# Minibinder variants against a GGDEF domain-containing protein

The surface this binder covers is helical, with exposed methionine, leucine and tyrosine side chains among several arginines and an aspartate. It belongs to a GGDEF domain-containing protein from Alphaproteobacteria, which the 88-residue minibinder meets with its first and third helices.

Target sequence: MKMLWVDNDSYFGPDRRRKLGGLRVRERRRYNCAGHPPPLSTALRQLRMRILDARGPAAATLSDRAYAVASLADAQGEHDAAHELSTFAAAALRGRNQDMRSVLYLDLDRVHAAMNTA

Starting binder: PSEEELQRIYRRLKRIIKKLMREIEEDLTEEKIRRLERLIRIAKKYAPYNEEFRLILNNMRVQLYELKKELAKKEAAAAGGGAAAANQ

Computed backbone of the complex, before any changes:
Amino acid sequence: MKMLWVDNDSYFGPDRRRKLGGLRVRERRRYNCAGHPPPLSTALRQLRMRILDARGPAAATLSDRAYAVASLADAQGEHDAAHELSTFAAAALRGRNQDMRSVLYLDLDRVHAAMNTA
Amino acid sequence: PSEEELQRIYRRLKRIIKKLMREIEEDLTEEKIRRLERLIRIAKKYAPYNEEFRLILNNMRVQLYELKKELAKKEAAAAGGGAAAANQ
């Protein structure tokens, strides 16, 4: 199955437009619908940078991105890393109401460790 | 340094790091790695005084390590005729 990927201000993850009759698309070119998913290492770096601002609305956005990265990891056979990314995503969502940053750094280190234990 | 001063330095450092990381996503170069190392030294200077700087420091050390590995692969691929760092 060919995986197309979207990365814009409002959505990060698999492109669902063809199967669902279109997303809420502004009539601009806007979605990166011709793109392939980023390398997993790049997606993980992006998550780590976003930890610095992971409070309030940005924490919910980080959680959504982390679930998308978990699906990317699963698609690549990194199932233990995908599990740890789901844990990270759940912790990130709690960042709407409290400072989760130290926990998130530890969770992300576990994602990397899971990938290294092939 | 006062808490107000530390917060101003923290906000500026965070902004600069974010900008540099976006530049690195576009094109990873050794010069950008050296800039990141300089930012880490700044965070290290303030880490004894403020937990925010310790968090930035830990984050950036992990990223620096990963980026140095990635740069080495990029340079090896260029030397090997461009085919092989991802394949090796």

All structures and outcomes are computed rather than measured, with each effect judged by comparing predicted interfaces. Each variant adds a mutation to the template, meaning the best design so far, and replaces it only by scoring above it.

## 1. p.Lys14Tyr

What happens when tyrosine replaces this lysine in binder helix 1?

The variant is expected to be a weaker binder. Lys14 lies against target Leu52 and forms a salt bridge with target Asp53. The variant cannot be placed reliably on the target, so its contacts are unknown, but losing the positive charge is a plausible cause.

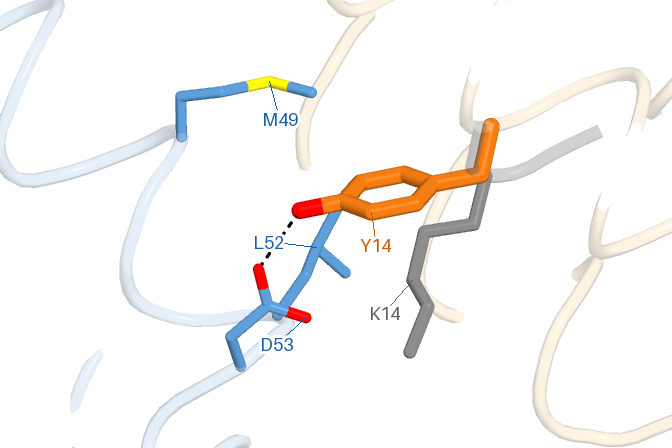
Close-up of p.Lys14Tyr, with the old side chain gray, the new one orange, and target Met49, Leu52 and Asp53 blue. In every panel, a dashed line is a polar contact in that particular model; some don't hold up in repeat predictions, and the text doesn't count them.

## 2. p.Asn59Arg

How does arginine fare in place of this helix 3 asparagine?

It brings a large predicted loss. Asn59 rests against target Arg48 and Tyr105. No dependable arrangement emerges for the variant, though a long, positive side chain could crowd this spot and repel Arg48.

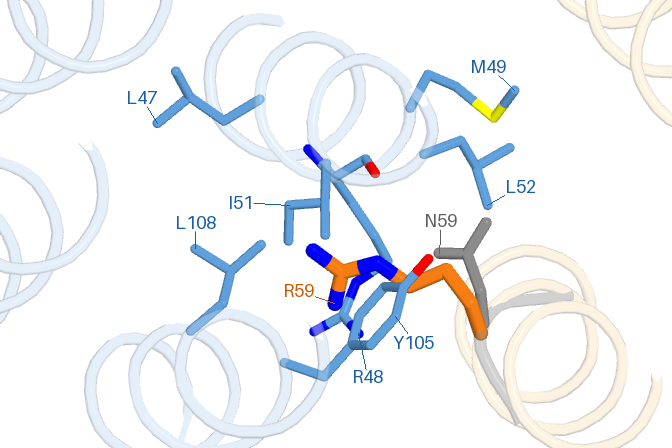
p.Asn59Arg laid onto the template's pose, near target Arg48, Met49, Leu52 and Tyr105.

## 3. p.Glu70Asp

Does shortening this acidic side chain in helix 3 matter?

The prediction hardly moves. Both glutamate and aspartate form a salt bridge with target Arg45, whose flexibility may absorb the difference. Glu70 stays.

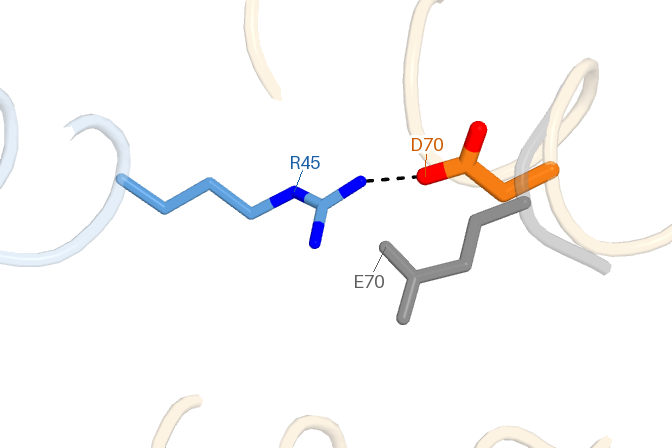
p.Glu70Asp beside target Arg45.

## 4. p.Ile56Phe

What does an aromatic ring do at this helix 3 position?

The variant scores below the template. Ile56 makes hydrophobic contact with target Leu52, whereas the variant's placement is uncertain. The ring may be too bulky for the space isoleucine fills.

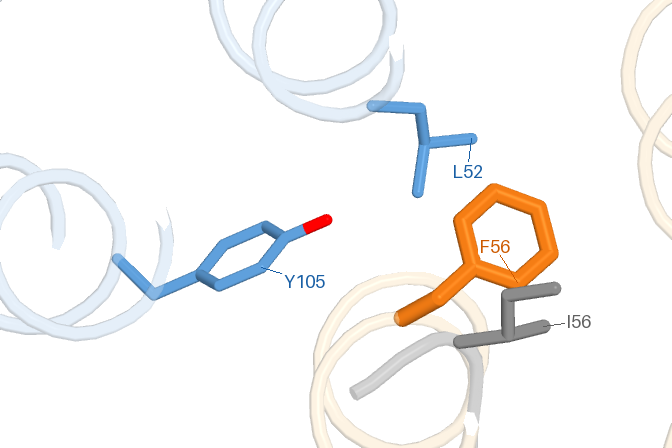
p.Ile56Phe overlaid on the template's pose, with target Leu52 and Tyr105.

## 5. p.Leu67Ala

What follows from trimming this helix 3 leucine to alanine?

Predicted binding is about the same. Leu67 leans on target Arg45, while alanine has no lasting target contact. Elsewhere, binder Glu66 comes to touch target His112. The leucine seems dispensable, but remains in the template.

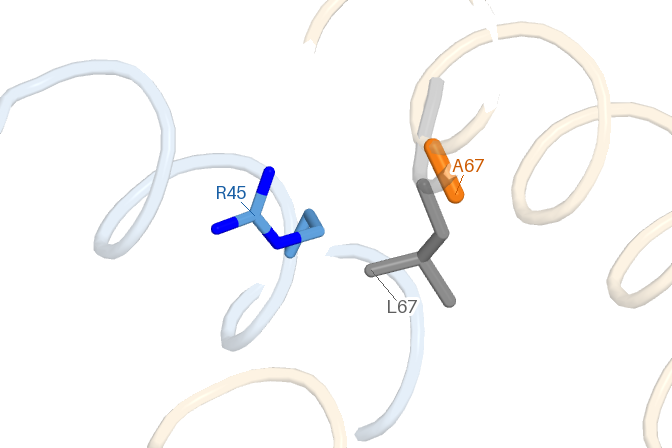
p.Leu67Ala with target Arg45.

## 6. p.Glu52Asp

How does aspartate compare with glutamate here in helix 3?

It gives a predicted gain, and Asp52 is carried forward. Either acid forms a salt bridge with target Arg101, so the contacts alone do not explain the difference. Perhaps the shorter side chain gives up less freedom on pairing.

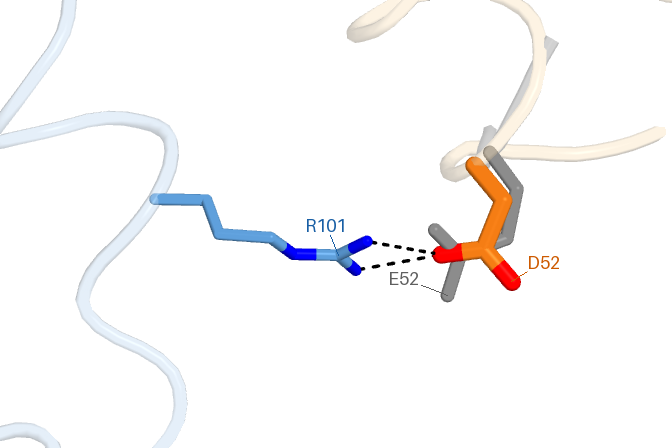
p.Glu52Asp next to target Arg101.

## 7. p.Glu66Phe

What comes of exchanging this helix 3 glutamate for phenylalanine?

The variant is expected to be a stronger binder and becomes the template. Glu66 has no steady partner on the target, but Phe66 settles against target His112, and binder Gln63 adds contact with target Met49. A flat aromatic face probably suits the histidine ring.

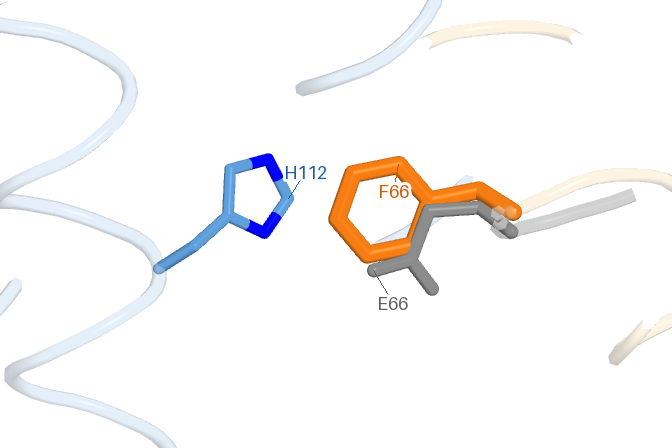
p.Glu66Phe alongside target His112.

## 8. p.Tyr10Asn

What is the effect of asparagine in place of this helix 1 tyrosine?

The predicted loss is large. Tyr10 only grazes target Leu52 and Arg101, and asparagine holds neither. Binder Glu25 picks up target Thr42, but binder Ile56 and Gln63 lose target Leu52 and Met49, respectively. The tyrosine may therefore support the surrounding interface despite its faint direct contact.

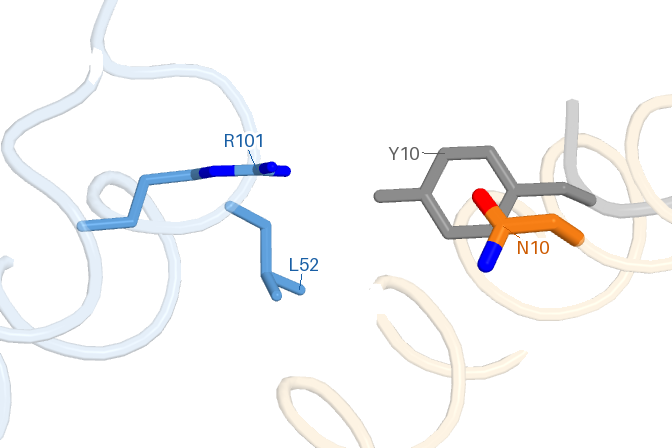
p.Tyr10Asn with target Leu52 and Arg101.

## 9. p.Val62Gln

How does a longer, polar side chain fare at this helix 3 position?

It scores far below the template. Val62 sits against target Arg48; glutamine keeps that contact and also reaches target Tyr105. The contacts offer no clear cause, though fitting a larger polar group into a snug site could be costly.

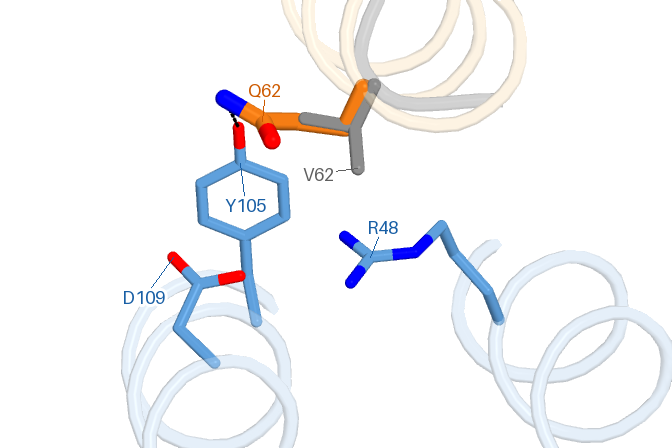
p.Val62Gln among target Arg48, Tyr105 and Asp109.

## 10. p.Ile17Phe

What happens when this helix 1 isoleucine becomes phenylalanine?

The result is a large predicted gain, and Phe17 joins the template. In the outgoing template, Ile17 only brushes target Met49, whereas the ring lies against both Met49 and Leu52. Binder Lys18 gains contact with the same pair, although binder Gln63 loses Met49. Fuller coverage of this hydrophobic patch is the likely benefit.

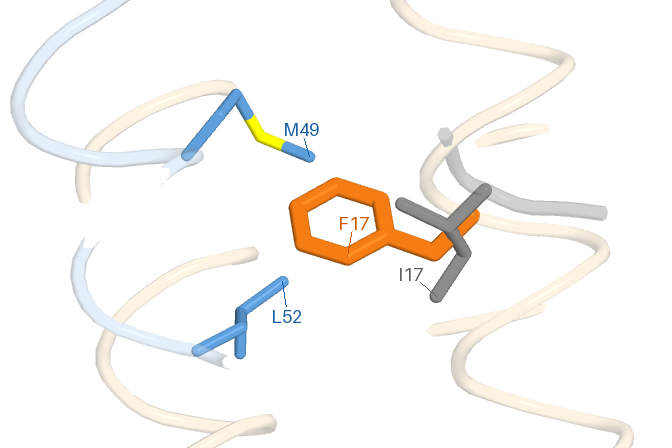
p.Ile17Phe beside target Met49 and Leu52.

## 11. p.Glu25Asn

Does swapping this helix 1 acid for an amide make a difference?

The variant scores about level with the template, which keeps Glu25. Glutamate skims target Arg45 and Gln46, while asparagine hydrogen-bonds to Arg45. Binder Lys18 loses contact with target Leu52, possibly offsetting the new bond.

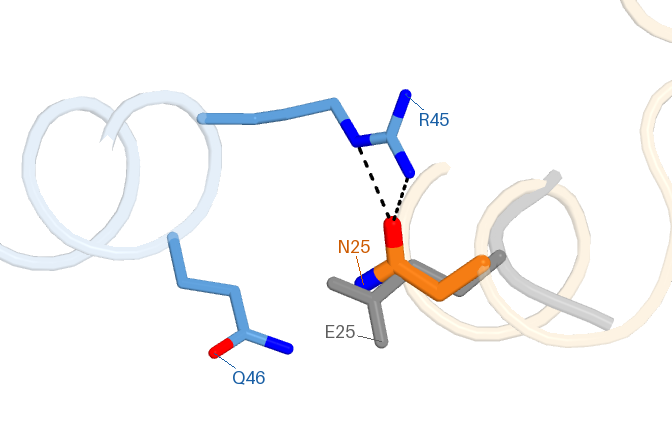
p.Glu25Asn near target Arg45 and Gln46.

## 12. p.Val62Leu

How does leucine, another hydrophobic residue, compare with Val62?

This variant is expected to be a much weaker binder. Leucine still touches target Arg48, and binder Asn59 and Phe66 gain contacts with target Leu52 and Arg48, respectively. However, binder Gln63 loses its hydrogen bond to the backbone of target Arg45, and binder Lys18 leaves Leu52. Together with the glutamine result, this suggests that size and shape matter here beyond hydrophobicity.

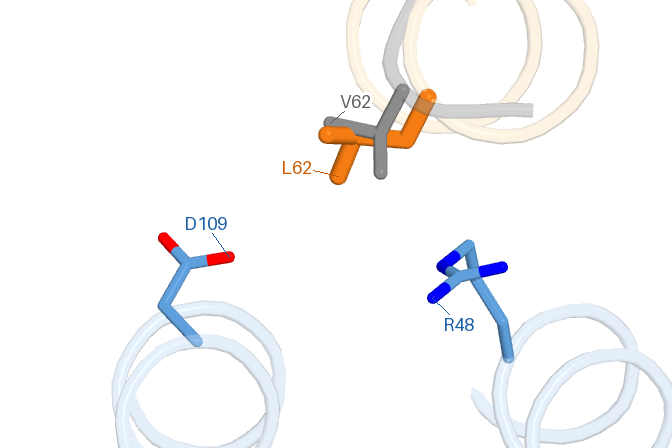
p.Val62Leu with target Arg48 and Asp109.

## 13. p.Asp27Asn

What does removing this charge from a binder loop do?

It leaves predicted binding essentially unchanged, and Asp27 stays. Neither side chain has a persistent target contact, which probably explains the indifference. Binder Glu25 gains contact with target Gln46, to no evident benefit.

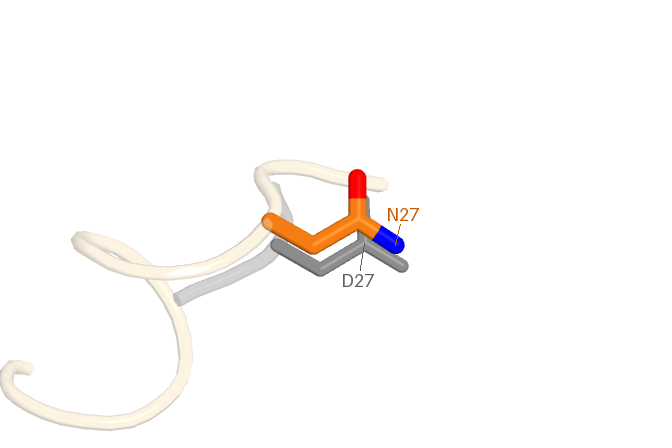
p.Asp27Asn, with no target residue close enough to draw.

## 14. p.Phe66Tyr

Does adding a hydroxyl to the ring at position 66 change anything?

The two designs score about alike, so Phe66 is retained. Both rings rest on target His112, suggesting that the aromatic face does the work.

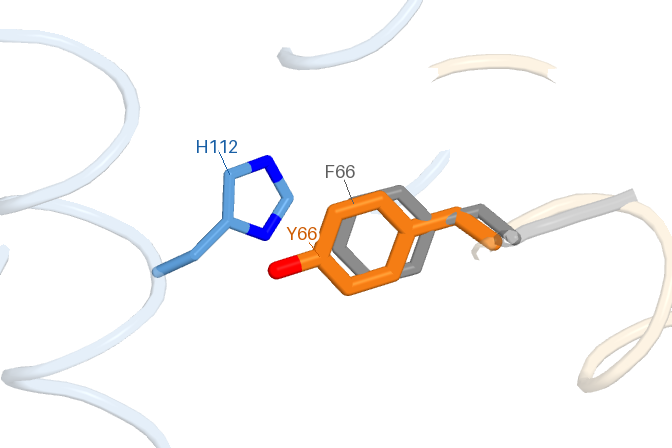
p.Phe66Tyr next to target His112.

## 15. p.Phe17Ala

What happens with alanine at position 17?

There is a predicted loss. Where phenylalanine covers target Met49 and Leu52, alanine scarcely reaches Met49, and binder Lys18 loses Leu52 too. New contacts from binder Glu25 to target Thr42 and Gln46, and from binder Gln63 to Met49, apparently cannot make up for the ring.

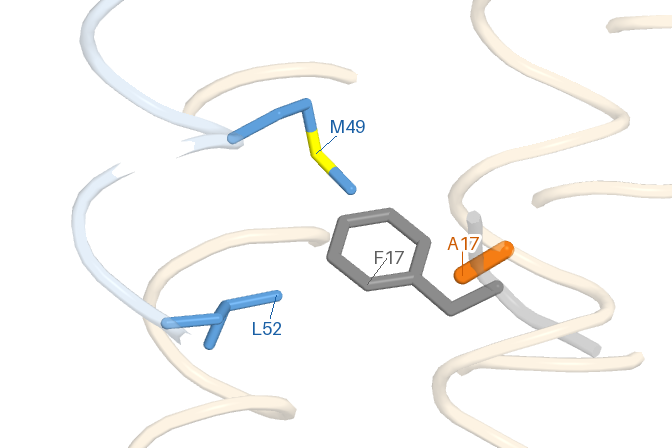
p.Phe17Ala with target Met49 and Leu52.

## 16. p.Phe17Trp

And how does tryptophan fare at the same position?

It scores below the template. Like phenylalanine, it contacts target Met49 and Leu52, but binder Lys14 and Lys18 both lose Leu52. The larger ring may displace these neighbors, at a cost exceeding the value of a new hydrogen bond from the backbone of binder Leu55 to target Tyr105.

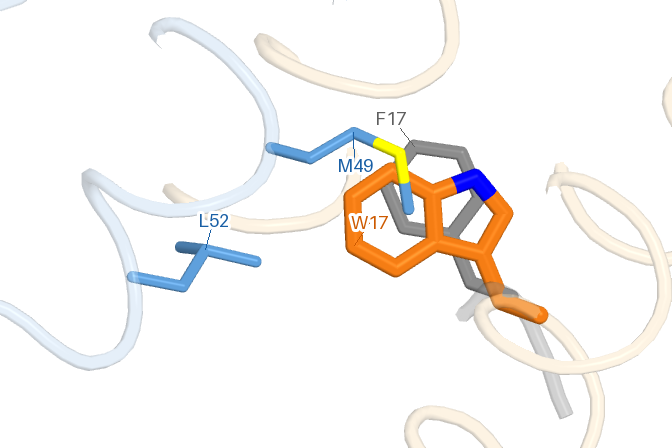
p.Phe17Trp beside target Met49 and Leu52.

## 17. p.Val62Asp

What does a negative charge do at position 62?

The variant is expected to be a weaker binder. Aspartate keeps valine's contact with target Arg48 and adds a salt bridge to it, but also sits near the negative target Asp109. Target Leu52 gains binder Asn59 and loses binder Lys18. Repulsion and the loss of valine's shape may outweigh the bridge, although the drop is smaller than with glutamine or leucine.

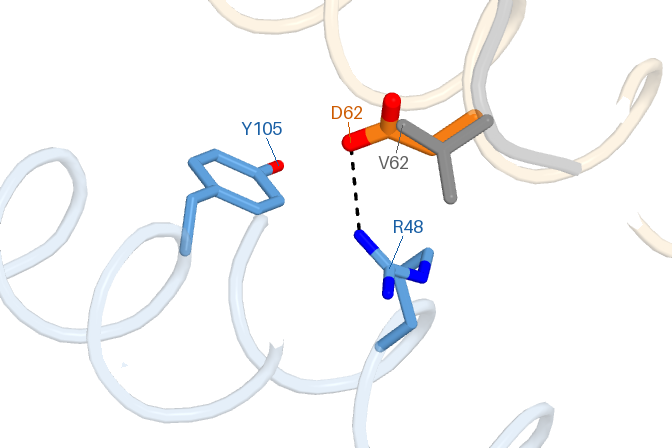
p.Val62Asp near target Arg48 and Tyr105.

## 18. p.Asn59His

How does histidine compare with Asn59?

It is a predicted draw, and Asn59 stays. Asparagine touches target Arg48 and Tyr105, hydrogen-bonding to Tyr105 and the Arg48 backbone. Histidine keeps both contacts and the Tyr105 bond, and also reaches target Met49 and Leu52. The Arg48 backbone bond disappears, as does the one from binder Gln63 to the backbone of target Arg45, so gains and losses may cancel.

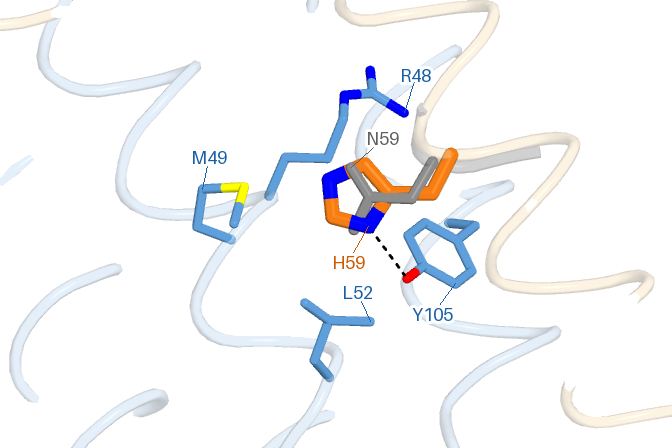
p.Asn59His among target Arg48, Met49, Leu52 and Tyr105.

## What this target wants from a binder

The best design is the variant from trial 10, which carries p.Ile17Phe/p.Glu52Asp/p.Glu66Phe. It scores far above the start, and its interface is predicted with confidence.

Final binder: PSEEELQRIYRRLKRIFKKLMREIEEDLTEEKIRRLERLIRIAKKYAPYNEDFRLILNNMRVQLYFLKKELAKKEAAAAGGGAAAANQ

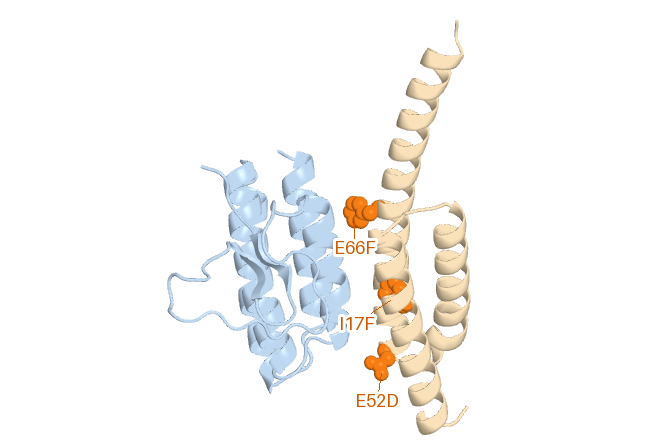
The whole final complex, with the target pale blue, the binder pale orange, and side chains that differ from the start as orange spheres.

On binder helix 1, the predictions favor covering target Met49 and Leu52 with phenylalanine at position 17, ahead of isoleucine, alanine or tryptophan. Binder Met21 adds contact with target Arg45 and Met49, while binder Lys14 and Lys18 lie across the patch and pair with target Asp53. Binder Tyr10 is worth keeping despite its light touch.

On helix 3, they favor aspartate at 52 for target Arg101, isoleucine at 56 for target Leu52, compact valine at 62 for target Arg48, and phenylalanine or tyrosine at 66 for target His112. Position 59 suits asparagine or histidine, either of which hydrogen-bonds to target Tyr105. Binder Leu55 and Gln63 also sit in the interface but are not varied, while positions 67 and 70 tolerate the shorter side chains tried.

The predictions argue against tyrosine at binder position 14, asparagine at 10, phenylalanine at 56, arginine at 59, and longer or acidic side chains at 62. An added contact is no guarantee of a predicted gain, particularly when neighboring residues lose theirs.